User: How does this antibody Fv sit on its target, a winged helix-turn-helix DNA-binding domain?

Target: MNRSLIKKLWKLGDKQFIDYALSCARLTLRERETVQYLLFDGLTQEQAAEKMDISTRGLQGLWSCSVEKILLVPGTIPYINSL

Starting design: VH: QVQLVQSGAEVKKPGASVKVSCKASGYTFTNLVISWVRQAPGQGLEWMGVILPPGYAFYAQKLQGRVTMTTDTSTSTAYMELRSLRSDDTAVYYCARLAETYFDVWGQGTTVTVSS VL: DIQMTQSPSSLSASVGDRVTITCRASEDVLKYLSWYQQKPGKAPKLLIYAVSSLQTGVPSRFSGSGSGTDFTLTISSLQPEDFATYYCQQLLSNPTFGQGTKLEIK

Model: All structures and binding outcomes here are computed, not measured. Numbering runs sequentially along each chain, and residues labelled heavy or light are the antibody's.

Heavy CDR-H2 lies across the target's helical residues Gln16, Phe17, Tyr20, Tyr79 and Ser82, with heavy Tyr56 hydrogen-bonding to Asp14 in a loop. Heavy Val33 meets target Pro74, and heavy Glu100 meets Leu72. The light chain covers target Ile77, Pro78 and Met1 and hydrogen-bonds to Asn2 and Asn81.

Each step is compared with the reference, meaning the best design so far.

User: What is the expected effect of heavy T101P on binding?

Model: It is expected to diminish binding, so the start remains the reference. Heavy Thr101 in CDR-H3 only grazes target Leu72 and Ile77, and with proline no reliable pose emerges. Proline restricts the backbone and lacks an amide hydrogen, which may distort the loop.

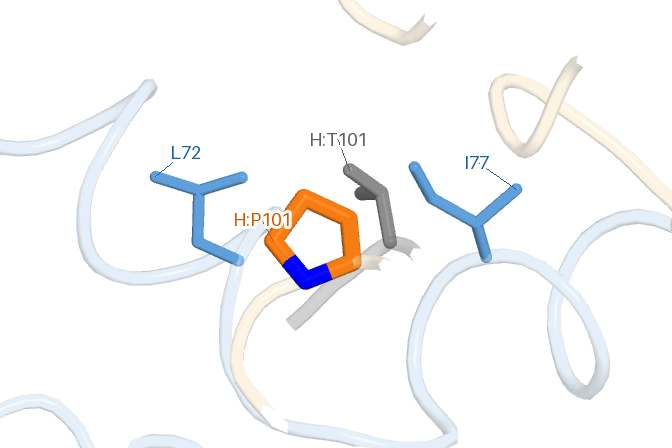
Heavy T101P laid onto the earlier pose near Leu72 and Ile77, with the old side chain gray, the new one orange and target residues blue. The close-ups each come from a single predicted structure, whose polar contacts are dashed; the text follows the consensus of the predictions, so the two can differ.

User: Does heavy A57T with light L91F bind more tightly than the reference?

Model: Yes, it is predicted to, and both changes carry forward. Heavy position 57 has no stable target contact either way. In CDR-L3, light Phe91 rests on target Ile77 and Pro78 as leucine does. Heavy Val50 and Phe58 now reach Pro78 too, and heavy Leu98 reaches Pro74. The hydrophobic patch seems better enclosed, though this step cannot divide the credit.

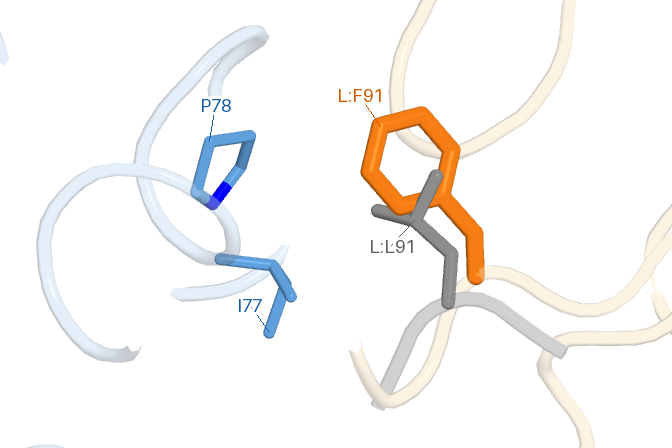
Light L91F beside target Ile77 and Pro78.

User: Is binding diminished by heavy L98Y/light F91L?

Model: Yes, predicted binding falls, and neither is kept. Heavy Tyr98 in CDR-H3 extends leucine's contact with target Pro74 to Gly75 and Pro78. But light Leu91 only brushes Ile77 and Pro78, heavy Val50 and Phe58 lose Pro78, and heavy Pro54 loses Tyr20. Either change could be responsible.

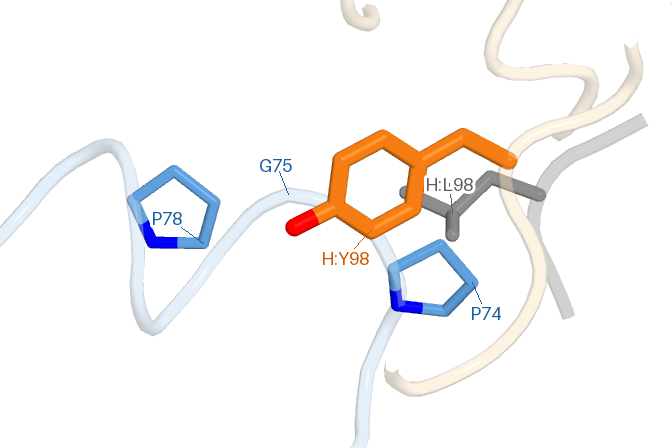
Heavy L98Y beside target Pro74, Gly75 and Pro78.

User: Does light L30E bind less well than the reference?

Model: No, it is predicted to bind better and becomes the reference. Light Leu30 in CDR-L1 lies against target Met1, whereas glutamate just skims Asn2. A charged side chain may suit this edge of the interface, but the contacts don't explain the gain.

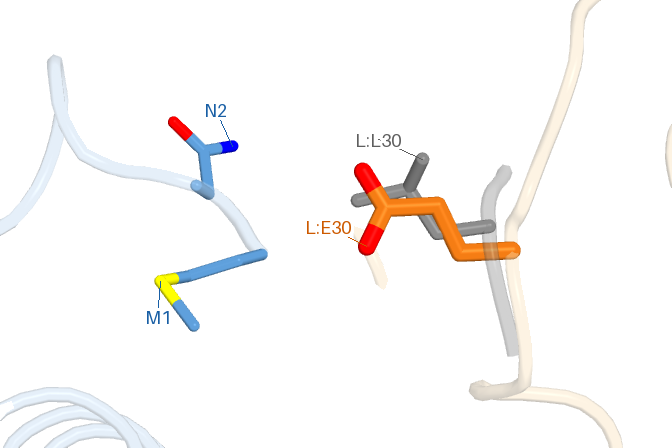
Light L30E near target Met1 and Asn2.

User: Say we put in heavy L98D. Gain, loss or no real change?

Model: A large predicted loss, so it is dropped. Heavy Leu98 sits against target Pro74, and aspartate yields no dependable pose. A carboxylate probably pays heavily for shedding water beside a nonpolar ring that cannot hydrogen-bond to it.

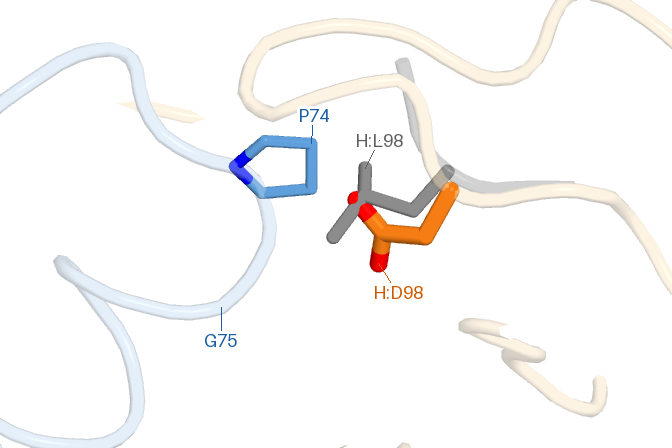
Heavy L98D laid onto the earlier pose near target Pro74 and Gly75.

User: What should heavy P54I do to binding?

Model: It is expected to enhance binding greatly, and it is kept. Isoleucine preserves this CDR-H2 position's backbone hydrogen bond to target Gln16 and its packing on Gln16 and Tyr20, and adds Phe17. The branched side chain likely fills this aromatic surface better. Elsewhere, light Asn94 gains contact with Asn81, while light Tyr32 loses Ile77 and heavy Tyr56 loses a hydrogen bond to Phe17's backbone.

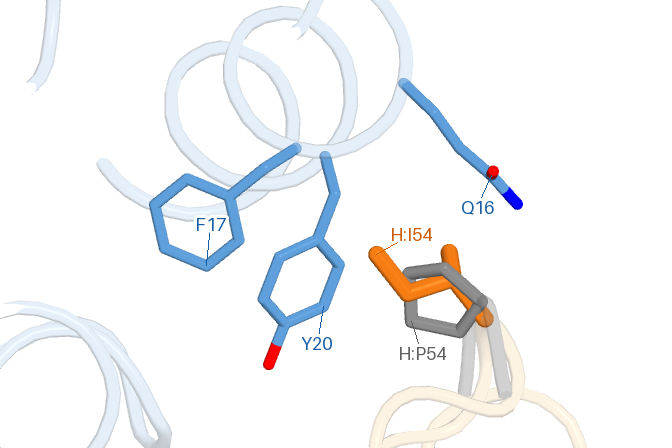
Heavy P54I beside target Gln16, Phe17 and Tyr20.

User: Does heavy Y56I bind more tightly?

Model: No, modelled binding is far weaker, so tyrosine stays. Heavy Tyr56 hydrogen-bonds to target Asp14 and contacts Asp14, Gln16, Phe17 and Tyr79. Isoleucine retains only the two aromatics, and heavy Ile54's bond to Gln16 also goes. Some new light-chain contacts appear but evidently don't compensate. The site seems to need both reach and a polar tip.

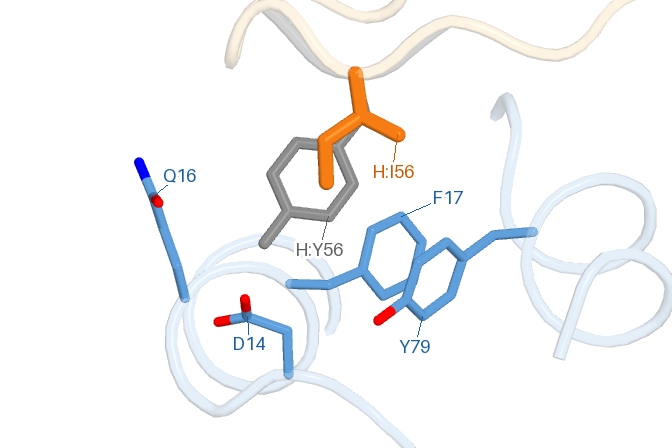
Heavy Y56I among target Asp14, Gln16, Phe17 and Tyr79.

User: Is binding diminished with heavy T101V/light L92Y?

Model: No, it is predicted to be enhanced, and both join the reference. Heavy Val101 swaps threonine's hydroxyl for a methyl and turns a glancing touch into packing on target Leu72. Light Tyr92 keeps the backbone hydrogen bond to Asn2 and also leans on that residue. Either added contact could help.

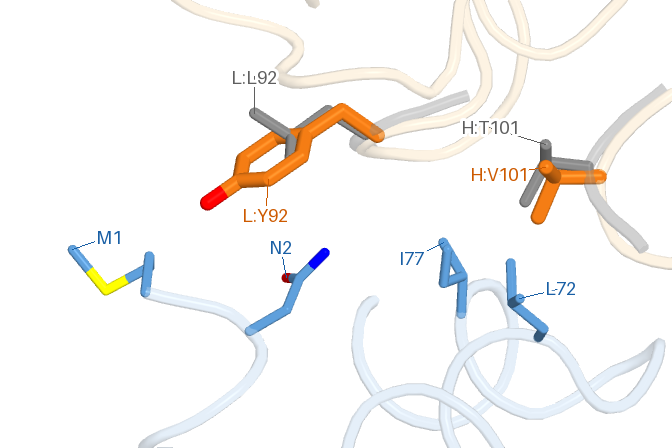
Light L92Y and heavy T101V with target Met1, Asn2, Leu72 and Ile77.

User: Does heavy V33T/light N94D bind less well?

Model: No, about as well in the prediction, so the reference stands. Heavy Thr33 in CDR-H1, shaped much like valine, still meets target Pro74. Light Asn94 packs against Asn81 and bonds to it through the backbone, while aspartate loses the packing but still makes a hydrogen bond. Both swaps preserve size, which may explain the tolerance.

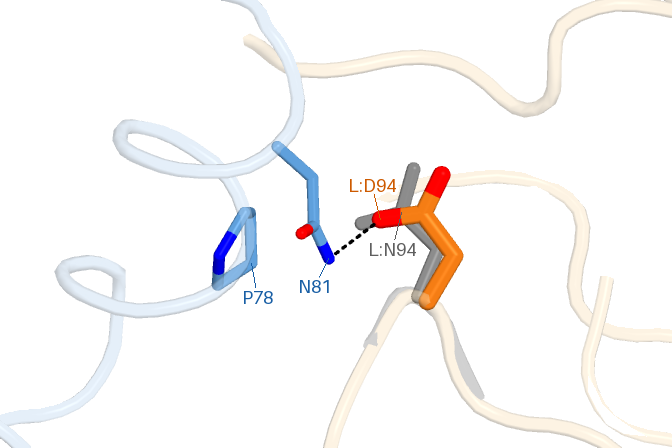
Light N94D near target Pro78 and Asn81.

User: And heavy E100Y/light Y32D: gain, loss or no real change?

Model: A large computed loss, and both are discarded. Heavy Tyr100 adds target Leu71 to glutamate's Leu72 contact. However, light Tyr32 hydrogen-bonds to Glu68 and covers Leu72 and Ile77, and aspartate does none of this. Heavy Leu52, Leu98 and Val101 also lose contacts. Replacing that ring with a short acid near Glu68 is a plausible cause, but it isn't tested alone.

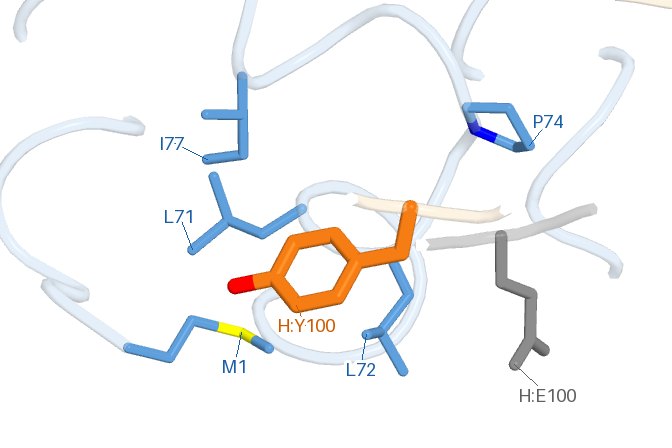
Heavy E100Y near target Leu71, Leu72, Pro74 and Ile77.

User: What is the expected effect of heavy A99E?

Model: Essentially none is expected, and alanine stays. Heavy Ala99 in CDR-H3 hardly reaches target Pro74, and glutamate makes no lasting contact. Its charge can presumably stay in water.

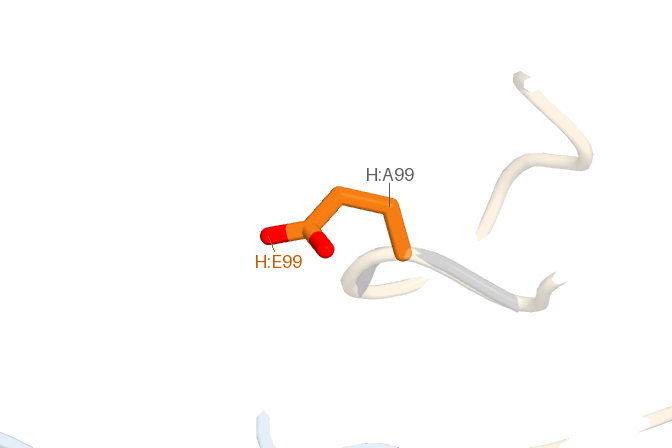
Heavy A99E, with no target residue close enough to draw.

User: Does light N94R bind more tightly than the reference?

Model: No, predicted binding is much weaker, so it is set aside. Asparagine's hydrogen bond and packing with target Asn81 give way to faint contact with Asn81 and Ser82. New hydrogen bonds form elsewhere, but heavy Ile54 loses Gln16 and light Tyr32 loses Glu68. Since aspartate is tolerated in its paired step, arginine's length or positive charge may be the problem.

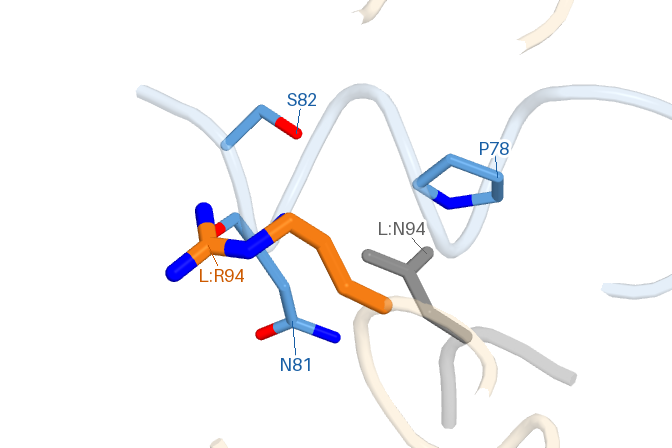
Light N94R near target Pro78, Asn81 and Ser82.

User: Is binding diminished by heavy V50S?

Model: Yes, in the model it is, and valine is retained. Heavy Val50 in CDR-H2 touches target Pro78, while serine has no consistent contact. The smaller, polar side chain probably leaves a gap in the hydrophobic cover.

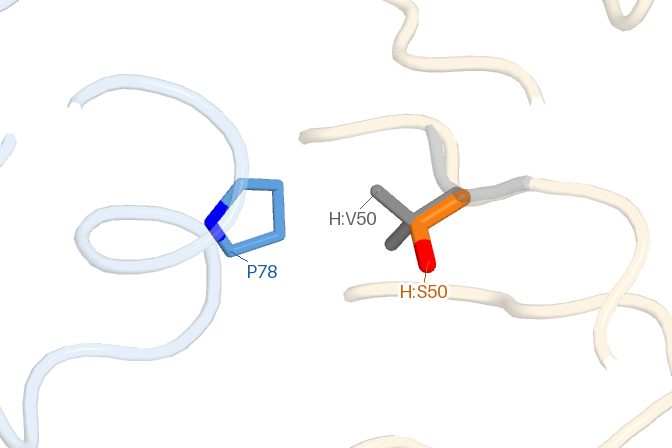
Heavy V50S beside target Pro78.

User: Does light F91W/Y92L bind less well?

Model: Yes, less well by prediction, so neither carries forward. Light Trp91 holds target Pro78 but loses Ile77, and light Leu92 keeps the backbone bond to Asn2 without tyrosine's packing. Light Tyr32's bond to Glu68 and light Asn94's packing on Asn81 also vanish. Tryptophan may be too bulky, but the two effects can't be separated.

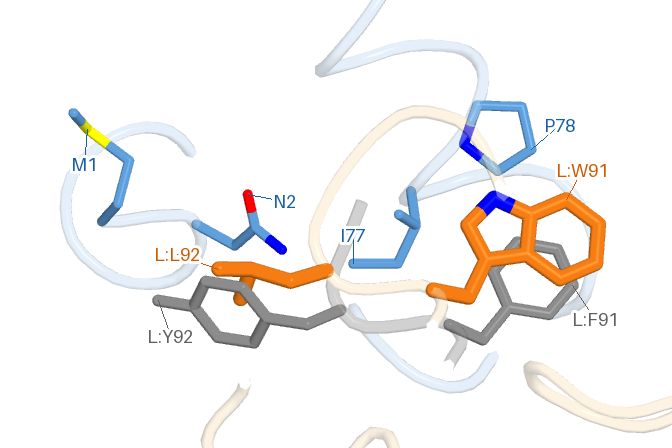
Light F91W/Y92L with target Met1, Asn2, Ile77 and Pro78.

User: Say we make heavy F58L. Gain, loss or no real change?

Model: A predicted loss, leaving the reference as it is. Heavy Phe58 spans target Pro78, Tyr79 and Ser82. Leucine misses Ser82, and heavy Leu52 loses Tyr20. The broad ring apparently covers this helix better.

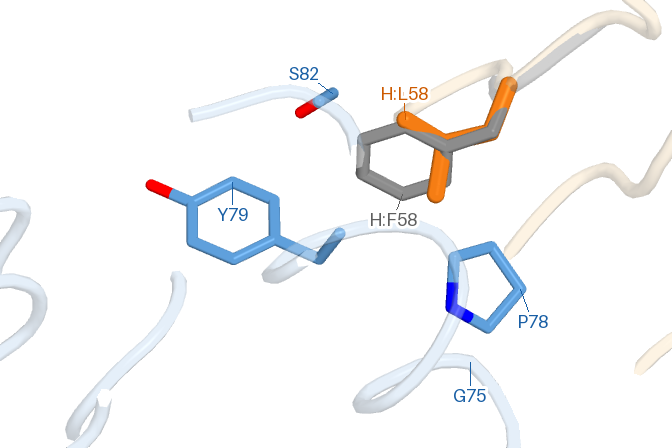
Heavy F58L near target Gly75, Pro78, Tyr79 and Ser82.

User: What is expected from light F91L alone?

Model: Diminished binding is expected, so phenylalanine stays. The ring contacts target Ile77 and Pro78, whereas leucine reaches only Ile77, and a new hydrogen bond from heavy Tyr56 to Gln16 doesn't make up for it. This suggests that light Phe91 contributes to the earlier gain alongside heavy A57T, and that removing it could account for the loss seen with heavy L98Y.

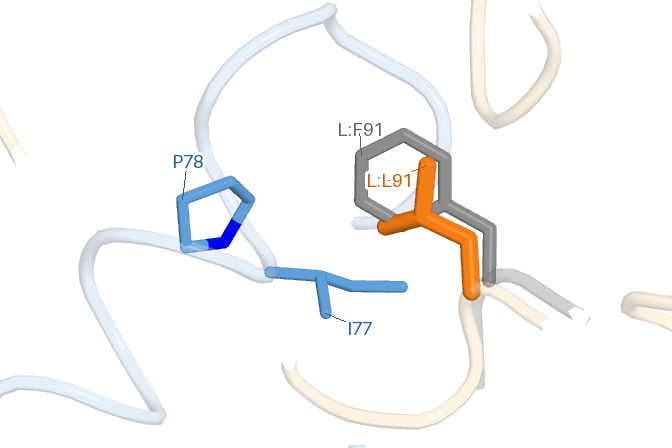
Light F91L beside target Ile77 and Pro78.

User: Does heavy Y56M bind more tightly?

Model: No, computed binding is weaker, and it is not adopted. Like isoleucine, methionine keeps target Phe17 and Tyr79 but gives up Gln16 and the hydrogen bond to Asp14. Heavy Leu52 also loses Gly75, and heavy Ile54 loses Phe17. Both replacements suggest that hydrophobic contact alone cannot stand in for tyrosine.

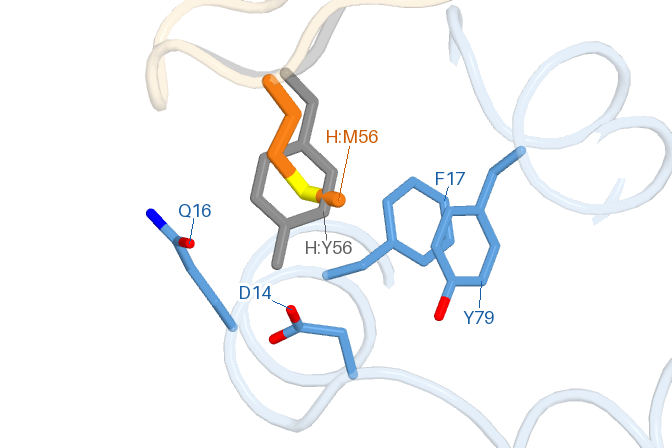
Heavy Y56M among target Asp14, Gln16, Phe17 and Tyr79.

User: Is binding diminished in the heavy L52Y variant?

Model: Yes, it is predicted to fall sharply, so leucine stays. Tyrosine keeps this CDR-H2 position's contacts with target Phe17, Tyr20 and Gly75, adding a hydrogen bond to Gly75's backbone. But the pose shifts: despite some new contacts, heavy Val50 and Phe58 lose Pro78, and heavy Phe58 loses Ser82. The larger ring probably pushes its neighbours off the target.

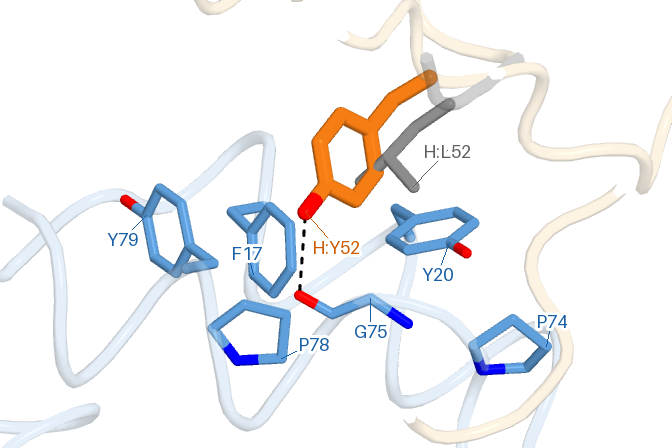
Heavy L52Y among target Phe17, Tyr20, Pro74, Gly75, Pro78 and Tyr79.

User: Which design is best overall?

Model: The one carrying heavy P54I/A57T/T101V and light L30E/L91F/L92Y. It is predicted to bind far better than the start, with a confidently modelled interface.

Final design: VH: QVQLVQSGAEVKKPGASVKVSCKASGYTFTNLVISWVRQAPGQGLEWMGVILPIGYTFYAQKLQGRVTMTTDTSTSTAYMELRSLRSDDTAVYYCARLAEVYFDVWGQGTTVTVSS VL: DIQMTQSPSSLSASVGDRVTITCRASEDVEKYLSWYQQKPGKAPKLLIYAVSSLQTGVPSRFSGSGSGTDFTLTISSLQPEDFATYYCQQFYSNPTFGQGTKLEIK

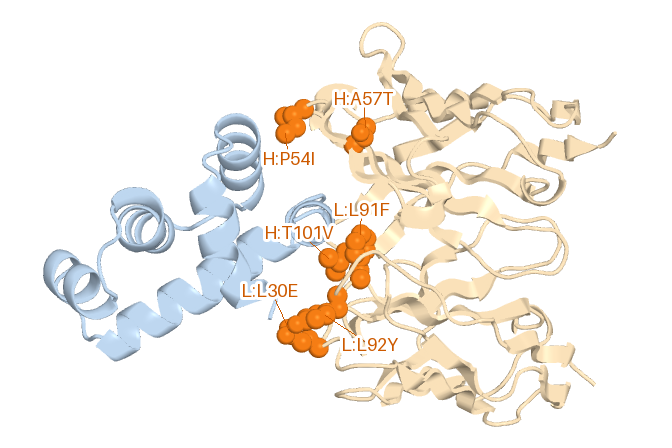
The whole final complex, with the target pale blue, the binder pale orange and side chains that differ from the start as orange spheres.

User: What does this target want from a binder?

Model: The predictions favor closely fitted hydrophobic side chains with hydrogen bonds around them. The target's Phe17 and Tyr20 suit heavy Leu52 and Ile54, while heavy Tyr56 offers both a ring and a hydroxyl for Asp14. Target Pro78 is best enclosed by heavy Val50, heavy Phe58 and light Phe91, and Pro74 suits nonpolar heavy Leu98.

With less certainty, since they change only in pairs, the predictions favor light Tyr32 at target Glu68, heavy Val101 at Leu72 and light Tyr92 at Asn2. Light position 94 seems to need a compact polar residue for Asn81. Glutamate is favored at light 30 and tolerated at heavy 99.

They argue against proline at heavy 101, aspartate at heavy 98, arginine at light 94 and tyrosine at heavy 52. They also disfavor shrinking the side chains around target Pro78 or trading heavy Tyr56 for a purely hydrophobic residue.